A valine sits among the alanines and polar side chains of a helix in the target, the general stress protein 17M-like domain-containing protein of Staphylococcus, and a 78-residue minibinder is modelled against this surface. Nothing here was measured, and every structure and outcome is a computed prediction.

Target sequence: MKPVVKAYKNDSELEVNVAALQDKGIGNQDIYVLSLDKSRTDKIVEDTSILGIDIKKENDSERDALKRKLIGLGVDEGEIASFKSDMDDGKVYLIVTDSRVRGLL

Starting binder: HPDLEEEYKRLIELARKYGISEEELRKEFEEFLRRQGVEPPAGLSAEGMLEYLRENASRKTFIHFLASLLRLIRRRAQ

Here is the predicted structure of the unmutated complex.
């Protein structure tokens, strides 16, 4: 099942959308957040109780591990290619592995 | 919670764009508070509701009200 992926510049907008998903019964274990900044990701995780994806860019093995994680969640390789540009622009990604949310984001 | 207050203002403006009335907004707010087990104050304006949230709501409660407002907007927008 293909995940729903959405990027946000505004973290509180992301948090409100997460709460709307939670209110509709989407499980926290099906919701992931990803940003370039571990502290930004960790704050959102603390505020929402969803899953964080850690970015470690210290070597090729760590970059490959992130890509494999995203592919394992069902994110298209083409979508992953644009993540860096969007995150460099200050965006944070929400990834939801429950397809029922397609019209909710 | 200045970030949540900014999101509130954005959502109120969006609600008005989709034709959601002050009465509809107040009803959503009152129903939300009743679901929290709180008897809501009557007759608040959008600014009065923001002041209430600022003074009385935890961050989590504030976020969940914004989520209910977003859902109301989305139902209107289809």
């Amino acid at each position: 099942m293909k995940p729903v992926v959405k990027a946000y510049k505004n973290d509180s907008e992301l948090e409100v959308n997460v709460a709307a998903l939670q209110d509709k019964g989407i499980g926290n274990q099906d919701i992931y957040v990803l940003s370039l900044d571990k502290s930004r990701t960790d704050k959102i995780v603390e505020d929402t109780s969803i899953l964080g994806i850690d970015i470690k860019k210290e070597n090729d093995s760590e970059r490959d591990a992130l890509k494999r994680k995203l592919i394992g969640l069902g994110v298209d390789e083409g979508e992953i290619a644009s993540f860096k540009s969007d995150m460099d622009d200050g965006k944070v990604y929400l990834i939801v592995t429950d397809s029922r949310v397609r019209g909710l984001l | 919670h200045p970030d949540l207050e900014e999101e509130y203002k954005r959502l109120i403006e969006l609600a008005r764009k989709y034709g959601i009335s002050e009465e509809e907004l107040r009803k959503e707010f009152e129903e939300f508070l009743r679901r929290q087990g709180v008897e809501p104050p009557a007759g608040l304006s959008a600014e009065g509701m923001l002041e209430y949230l600022r003074e009385n709501a935890s961050r989590k409660t504030f976020i969940h009200f914004l989520a209910s407002l977003l859902r109301l907007i989305r139902r209107r927008a289809q």

The valine is target Val16, and the binder's fourth helix meets it with Ile63, Leu66 and Leu70. On the same binder helix, Ala67 rests against target Ala19 and Ala20, Arg59 forms salt bridges with target Glu15 and Asp47, and His64 and Arg74 hydrogen-bond to target Asp23 and Asn17, respectively. From the binder's first helix, Asp3 touches target Ser12, while Glu7 and Arg10 meet target Glu13. Each trial makes a mutation in the parent, meaning the best binder so far, and is compared with it.

Trial 1, Arg71Asn, is predicted to stabilize the complex. The arginine, on the fourth helix, only grazes target Asp23, whereas the asparagine settles against target Ala20 and Lys24 and hydrogen-bonds to the Ala20 backbone. A short, neutral amide probably suits a spot so near the target's main chain and a lysine. Elsewhere, binder Arg74 gains contact with target Leu104, while binder His64 and Leu70 ease away from target Ala19 and Val16, respectively. This design becomes the parent.

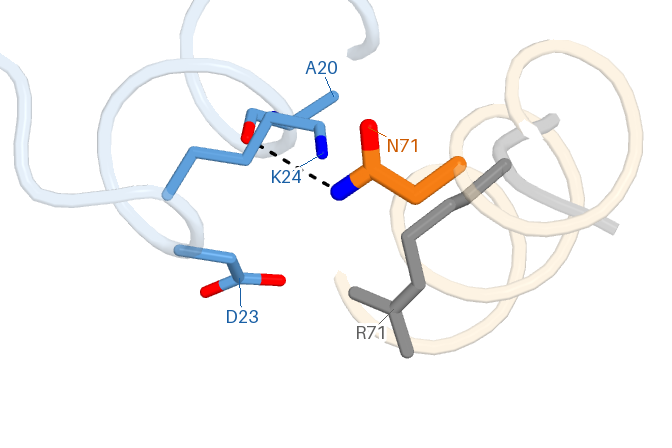
Arg71Asn near target Ala20, Asp23 and Lys24, with the old side chain in gray, the new one in orange and target residues in blue. In every panel, a dashed line is a polar contact in that particular model; some don't hold up in repeat predictions, and the text doesn't count them.

In trial 2, Leu70Arg ranks lower than the parent. The leucine lies against target Asn17 and Ala20. Arginine keeps the Ala20 contact and trades the packing against Asn17 for a hydrogen bond, which may not repay the cost of bringing a charge into a partly covered position. Leu70 stays.

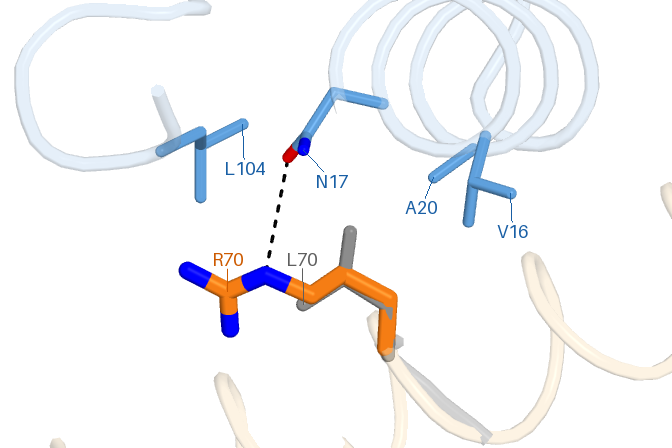
Leu70Arg with target Val16, Asn17, Ala20 and Leu104.

Trial 3, Leu66His, is predicted to destabilize the complex strongly and is not kept. Both side chains touch target Val16, so the contacts alone do not explain the drop. One likely reason is that a polar imidazole ring makes a poorer partner than leucine for the valine's methyl groups.

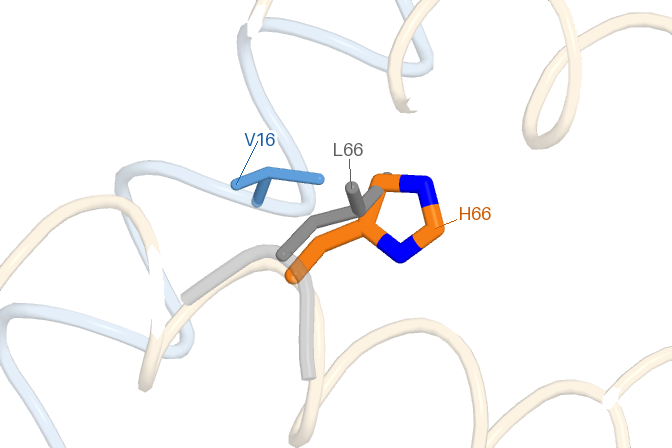
Leu66His beside target Val16.

With Leu70Asp, trial 4 ranks far lower. Where leucine covers target Asn17 and Ala20, aspartate only brushes Val16 and Asn17. Its neighbours change too: binder Asn71 loses its hold on target Ala20, and binder Arg74 gives up its hydrogen bond to Asn17 and comes near the like charge of target Lys6. Binder His64 gains contacts with target Ala19 and Asp23, evidently too little to compensate. A short, charged side chain seems to unsettle this whole stretch, and the parent stands.

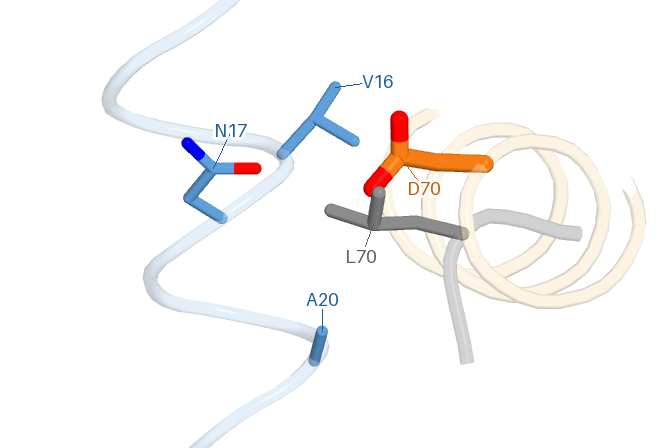
Leu70Asp with target Val16, Asn17 and Ala20.

Trial 5, Leu70Ile, ranks lower and is dropped. Isoleucine retains the contacts with target Asn17 and Ala20 and even adds Val16, so no lost contact accounts for the result. Its branch next to the backbone may sit less comfortably in the binder helix than the shape of leucine does.

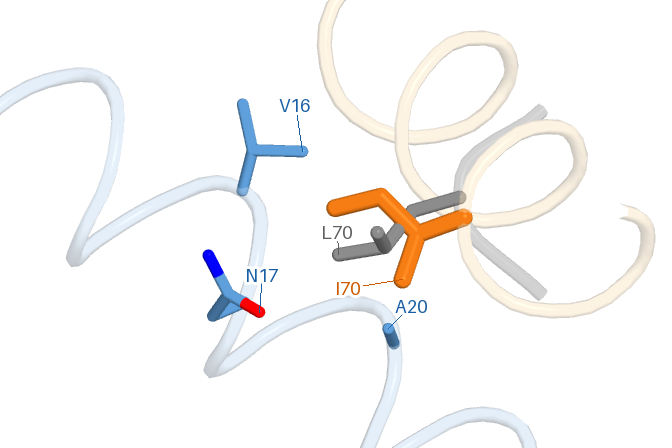
Leu70Ile beside target Val16, Asn17 and Ala20.

In trial 6, Leu70Ala is predicted to destabilize the complex. Alanine falls short of target Asn17 and Ala20 and makes only glancing contact with Val16, while binder Ile63 loses its contact with target Glu15. The position appears to need more nonpolar bulk than a methyl group offers, and the parent keeps its leucine.

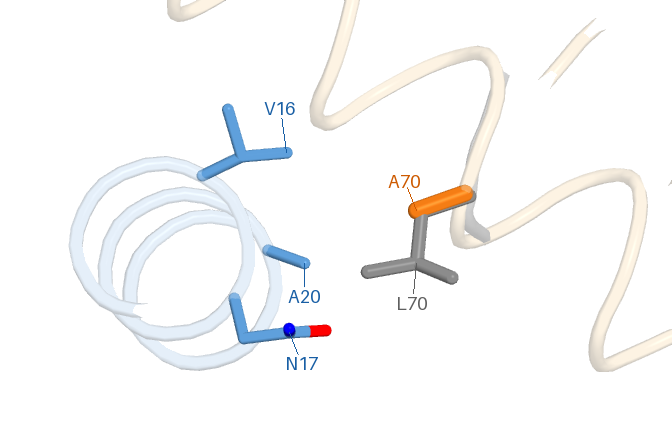
Leu70Ala near target Val16, Asn17 and Ala20.

Trial 7, Ala67Pro, ranks far lower and is discarded. The alanine fits against target Ala19 and Ala20, but the proline variant cannot be placed reliably on the target, so its contacts are unknown. Proline lacks the backbone hydrogen that a helix uses for bonding, and it plausibly distorts the fourth helix in the middle of the binding face.

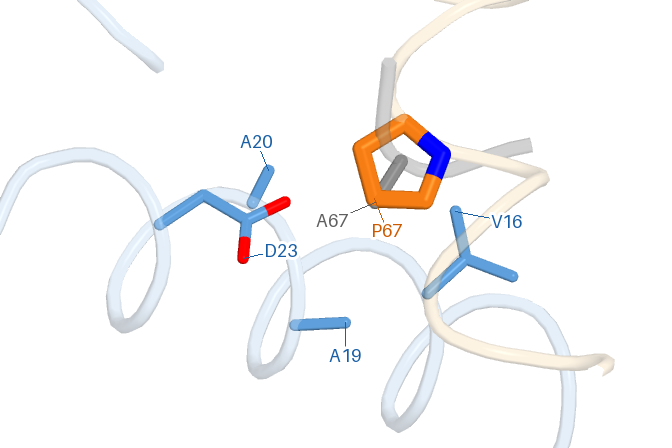
Ala67Pro with target Val16, Ala19, Ala20 and Asp23.

Leu70Tyr, in trial 8, ranks lower than the parent. The ring lies against target Asn17 and Ala20 as leucine does, and binder Arg74 gains a hydrogen bond to the backbone of target Gly103. However, binder Asn71 loses its bond to the Ala20 backbone, and binder Ile63 and Asp3 no longer rest against target Val16 and Ser12, respectively. These scattered losses suggest that the larger side chain shifts the binder. Leu70 is retained.

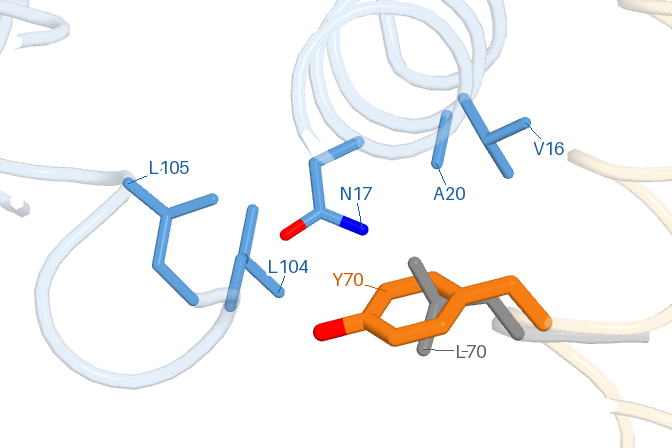
Leu70Tyr with target Val16, Asn17, Ala20, Leu104 and Leu105.

Trial 9, Glu7Arg, ranks about level with the parent. The glutamate, on the first helix, lies against target Glu13, placing negative charges side by side. Arginine turns that contact into a salt bridge, but binder Arg10 loses its own bridge to Glu13. One ion pair seems simply to replace another, and the mutation is not carried forward.

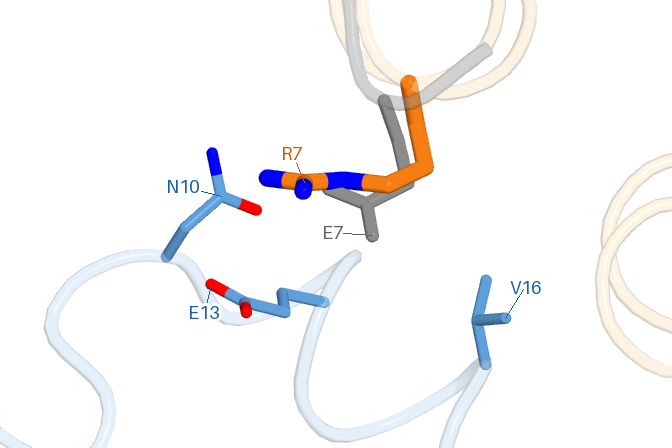
Glu7Arg near target Asn10, Glu13 and Val16.

In trial 10, Leu66Ile leaves predicted stability essentially unchanged. Isoleucine meets target Val16 just as leucine does, and binder His64 picks up a contact with target Ala19. Taken with the histidine result, this suggests that position 66 depends more on aliphatic character than on exact branching. The parent stays as it is.

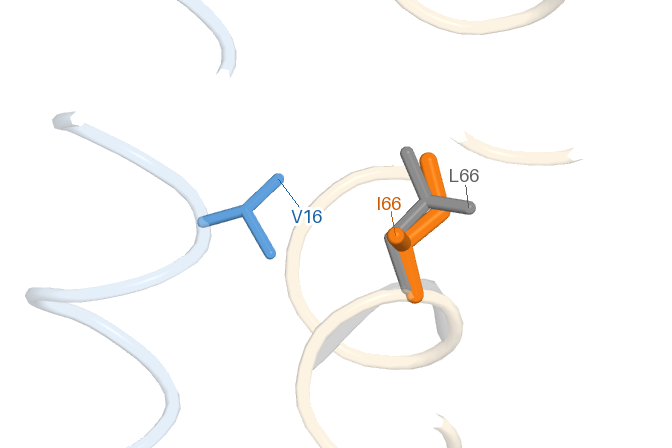
Leu66Ile beside target Val16.

Trial 11, Ala67Ser, is predicted to destabilize the complex greatly. Serine keeps the alanine's contacts with target Ala19 and Ala20 and adds a hydrogen bond to Asp23, and binder Leu70 regains target Val16. Meanwhile, binder Asn71 loses its bond to the Ala20 backbone and binder Arg74 stops resting against target Leu104. The helices may approach too closely here to take a hydroxyl without disturbing neighbouring contacts. Ala67 stays.

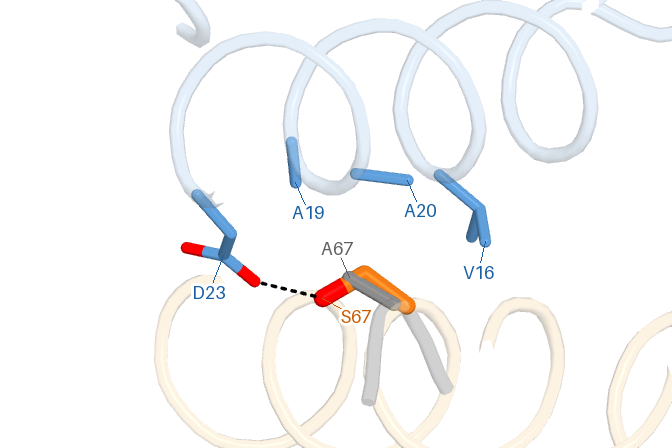
Ala67Ser with target Val16, Ala19, Ala20 and Asp23.

With Asn71Tyr, trial 12 ranks lower. Tyrosine touches target Lys24 and hydrogen-bonds to it, but gives up the asparagine's packing and backbone bond at Ala20. Binder His64 gains contacts with target Ala19 and Asp23, and binder Arg74 with target Leu105. That these gains fall short suggests that the close fit at Ala20 matters more, and Asn71 remains.

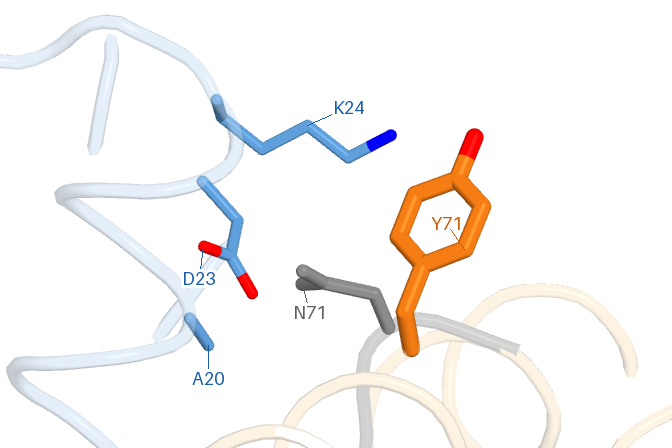
Asn71Tyr near target Ala20, Asp23 and Lys24.

Trial 13, Asp3Glu, ranks about the same as the parent and is not adopted. The aspartate, near the start of the first helix, touches target Ser12 and hydrogen-bonds to it, while the longer glutamate only skims it. This peripheral contact probably contributes little, as is common for hydrogen bonds that compete with water.

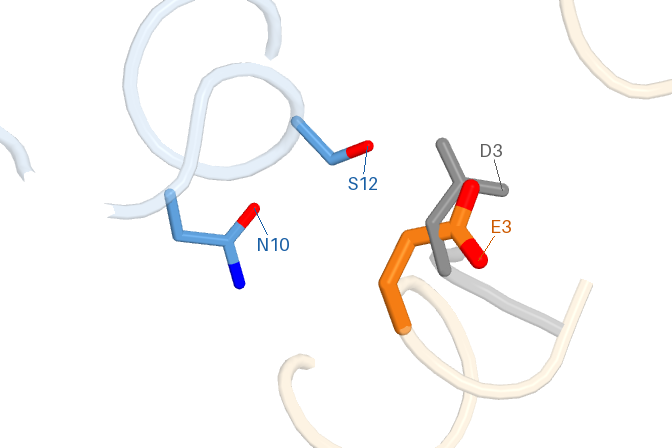
Asp3Glu with target Asn10 and Ser12.

In trial 14, Leu11Met makes no appreciable difference to the ranking. From the first helix, both leucine and methionine only just reach target Val16. Exchanging one nonpolar side chain for another adds nothing evident to the interface, and the parent keeps Leu11.

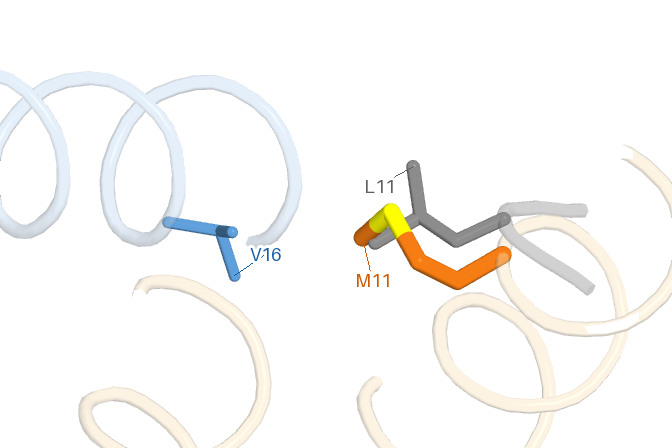
Leu11Met near target Val16.

Trial 15, Leu70Gln, is predicted to destabilize the complex strongly and is set aside. Glutamine hydrogen-bonds to target Asn17 but loses the leucine's snug fit against Asn17 and Ala20. As with arginine here, a polar bond appears to be a poor substitute for nonpolar packing. Arginine at least keeps Ala20, which may be part of why it falls less.

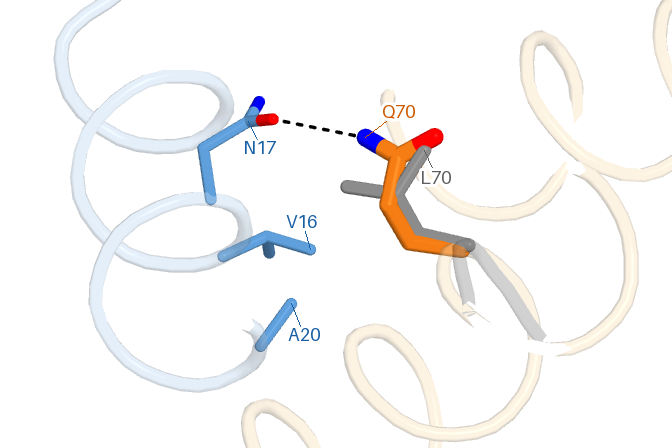
Leu70Gln with target Val16, Asn17 and Ala20.

In trial 16, Glu7Gln ranks higher than the parent. Glutamine still lies against target Glu13, now without a like charge, and it forms a hydrogen bond to target Ser12, although binder Asp3 no longer sits closely against that serine. Arginine also removes the repulsion but brings no net gain, so the benefit probably comes from relieving it while adding a bond that does not compete for Glu13. This design, carrying Gln7 and Asn71, becomes the parent.

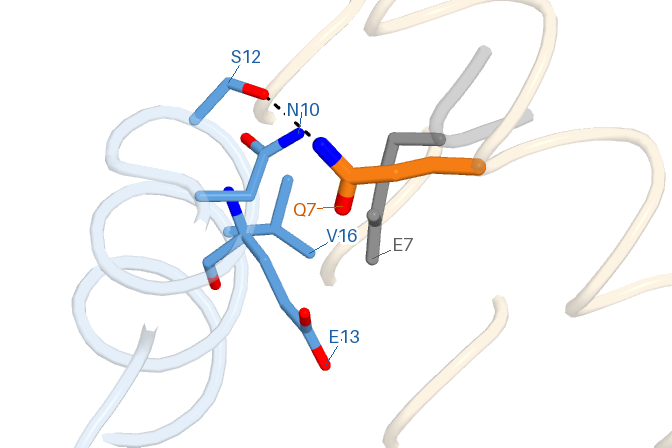
Glu7Gln with target Asn10, Ser12, Glu13 and Val16.

Trial 17, Asn71Arg, is predicted to destabilize the complex. The restored arginine touches target Ala20 and Lys24, but it lacks the asparagine's backbone hydrogen bond and puts a positive charge beside the lysine. Binder Arg59 also loses its salt bridge to target Asp47, while binder Arg74 gains contact with target Leu105. The result agrees with trial 1, and Asn71 is kept.

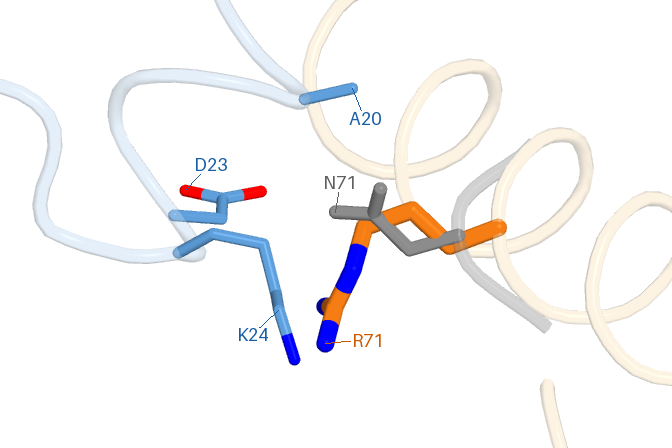
Asn71Arg near target Ala20, Asp23 and Lys24.

Trial 18, Tyr18Glu, ranks on a par with the parent and is not carried forward. Neither side chain makes a lasting contact with the target from this position on the first helix, which probably explains why so large a change in chemistry has so little effect.

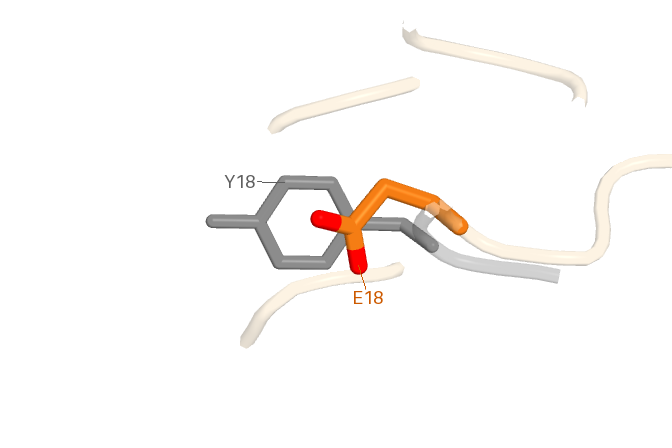
Tyr18Glu, with no target residue close enough to be drawn.

The best design overall is the one from trial 16, which combines Arg71Asn with Glu7Gln. It ranks far higher than the starting binder, and its interface is predicted with confidence.

Final binder: HPDLEEQYKRLIELARKYGISEEELRKEFEEFLRRQGVEPPAGLSAEGMLEYLRENASRKTFIHFLASLLNLIRRRAQ

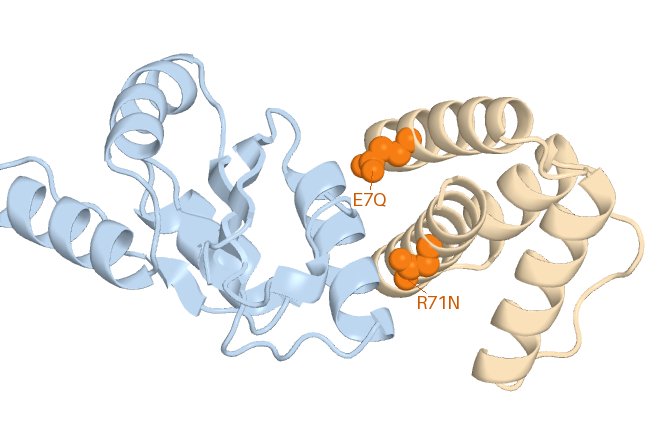
The whole final complex, with the target in pale blue, the binder in pale orange and the side chains changed by Glu7Gln and Arg71Asn as orange spheres.

Against this target, the predictions favor a helix with a closely fitted nonpolar centre. Binder Ile63 and Leu66 cover target Val16, and position 66 accepts leucine or isoleucine but fares badly with histidine. Position 67, opposite target Ala19 and Ala20, favors the small alanine by a wide margin over serine and proline. Position 70, beside target Asn17, favors leucine over every replacement tried, with aspartate and glutamine costing the most.

Around that centre, the predictions favor neutral amides next to the target's charges: Asn71 bonds to the backbone of target Ala20 beside Lys24, and Gln7 bonds to target Ser12 beside Glu13. Binder Arg59 pairs with target Glu15 and Asp47, and binder Arg74 bonds to target Asn17 and the Leu104 backbone, though no trial tests these arginines or Ile63. The mutations tried at binder positions 3, 11 and 18 make little difference. The things to avoid are like charges beside target Glu13 and Lys24, long or bulky side chains at position 71, proline within the binding helix, and polar groups in the nonpolar centre, even when they offer a new hydrogen bond.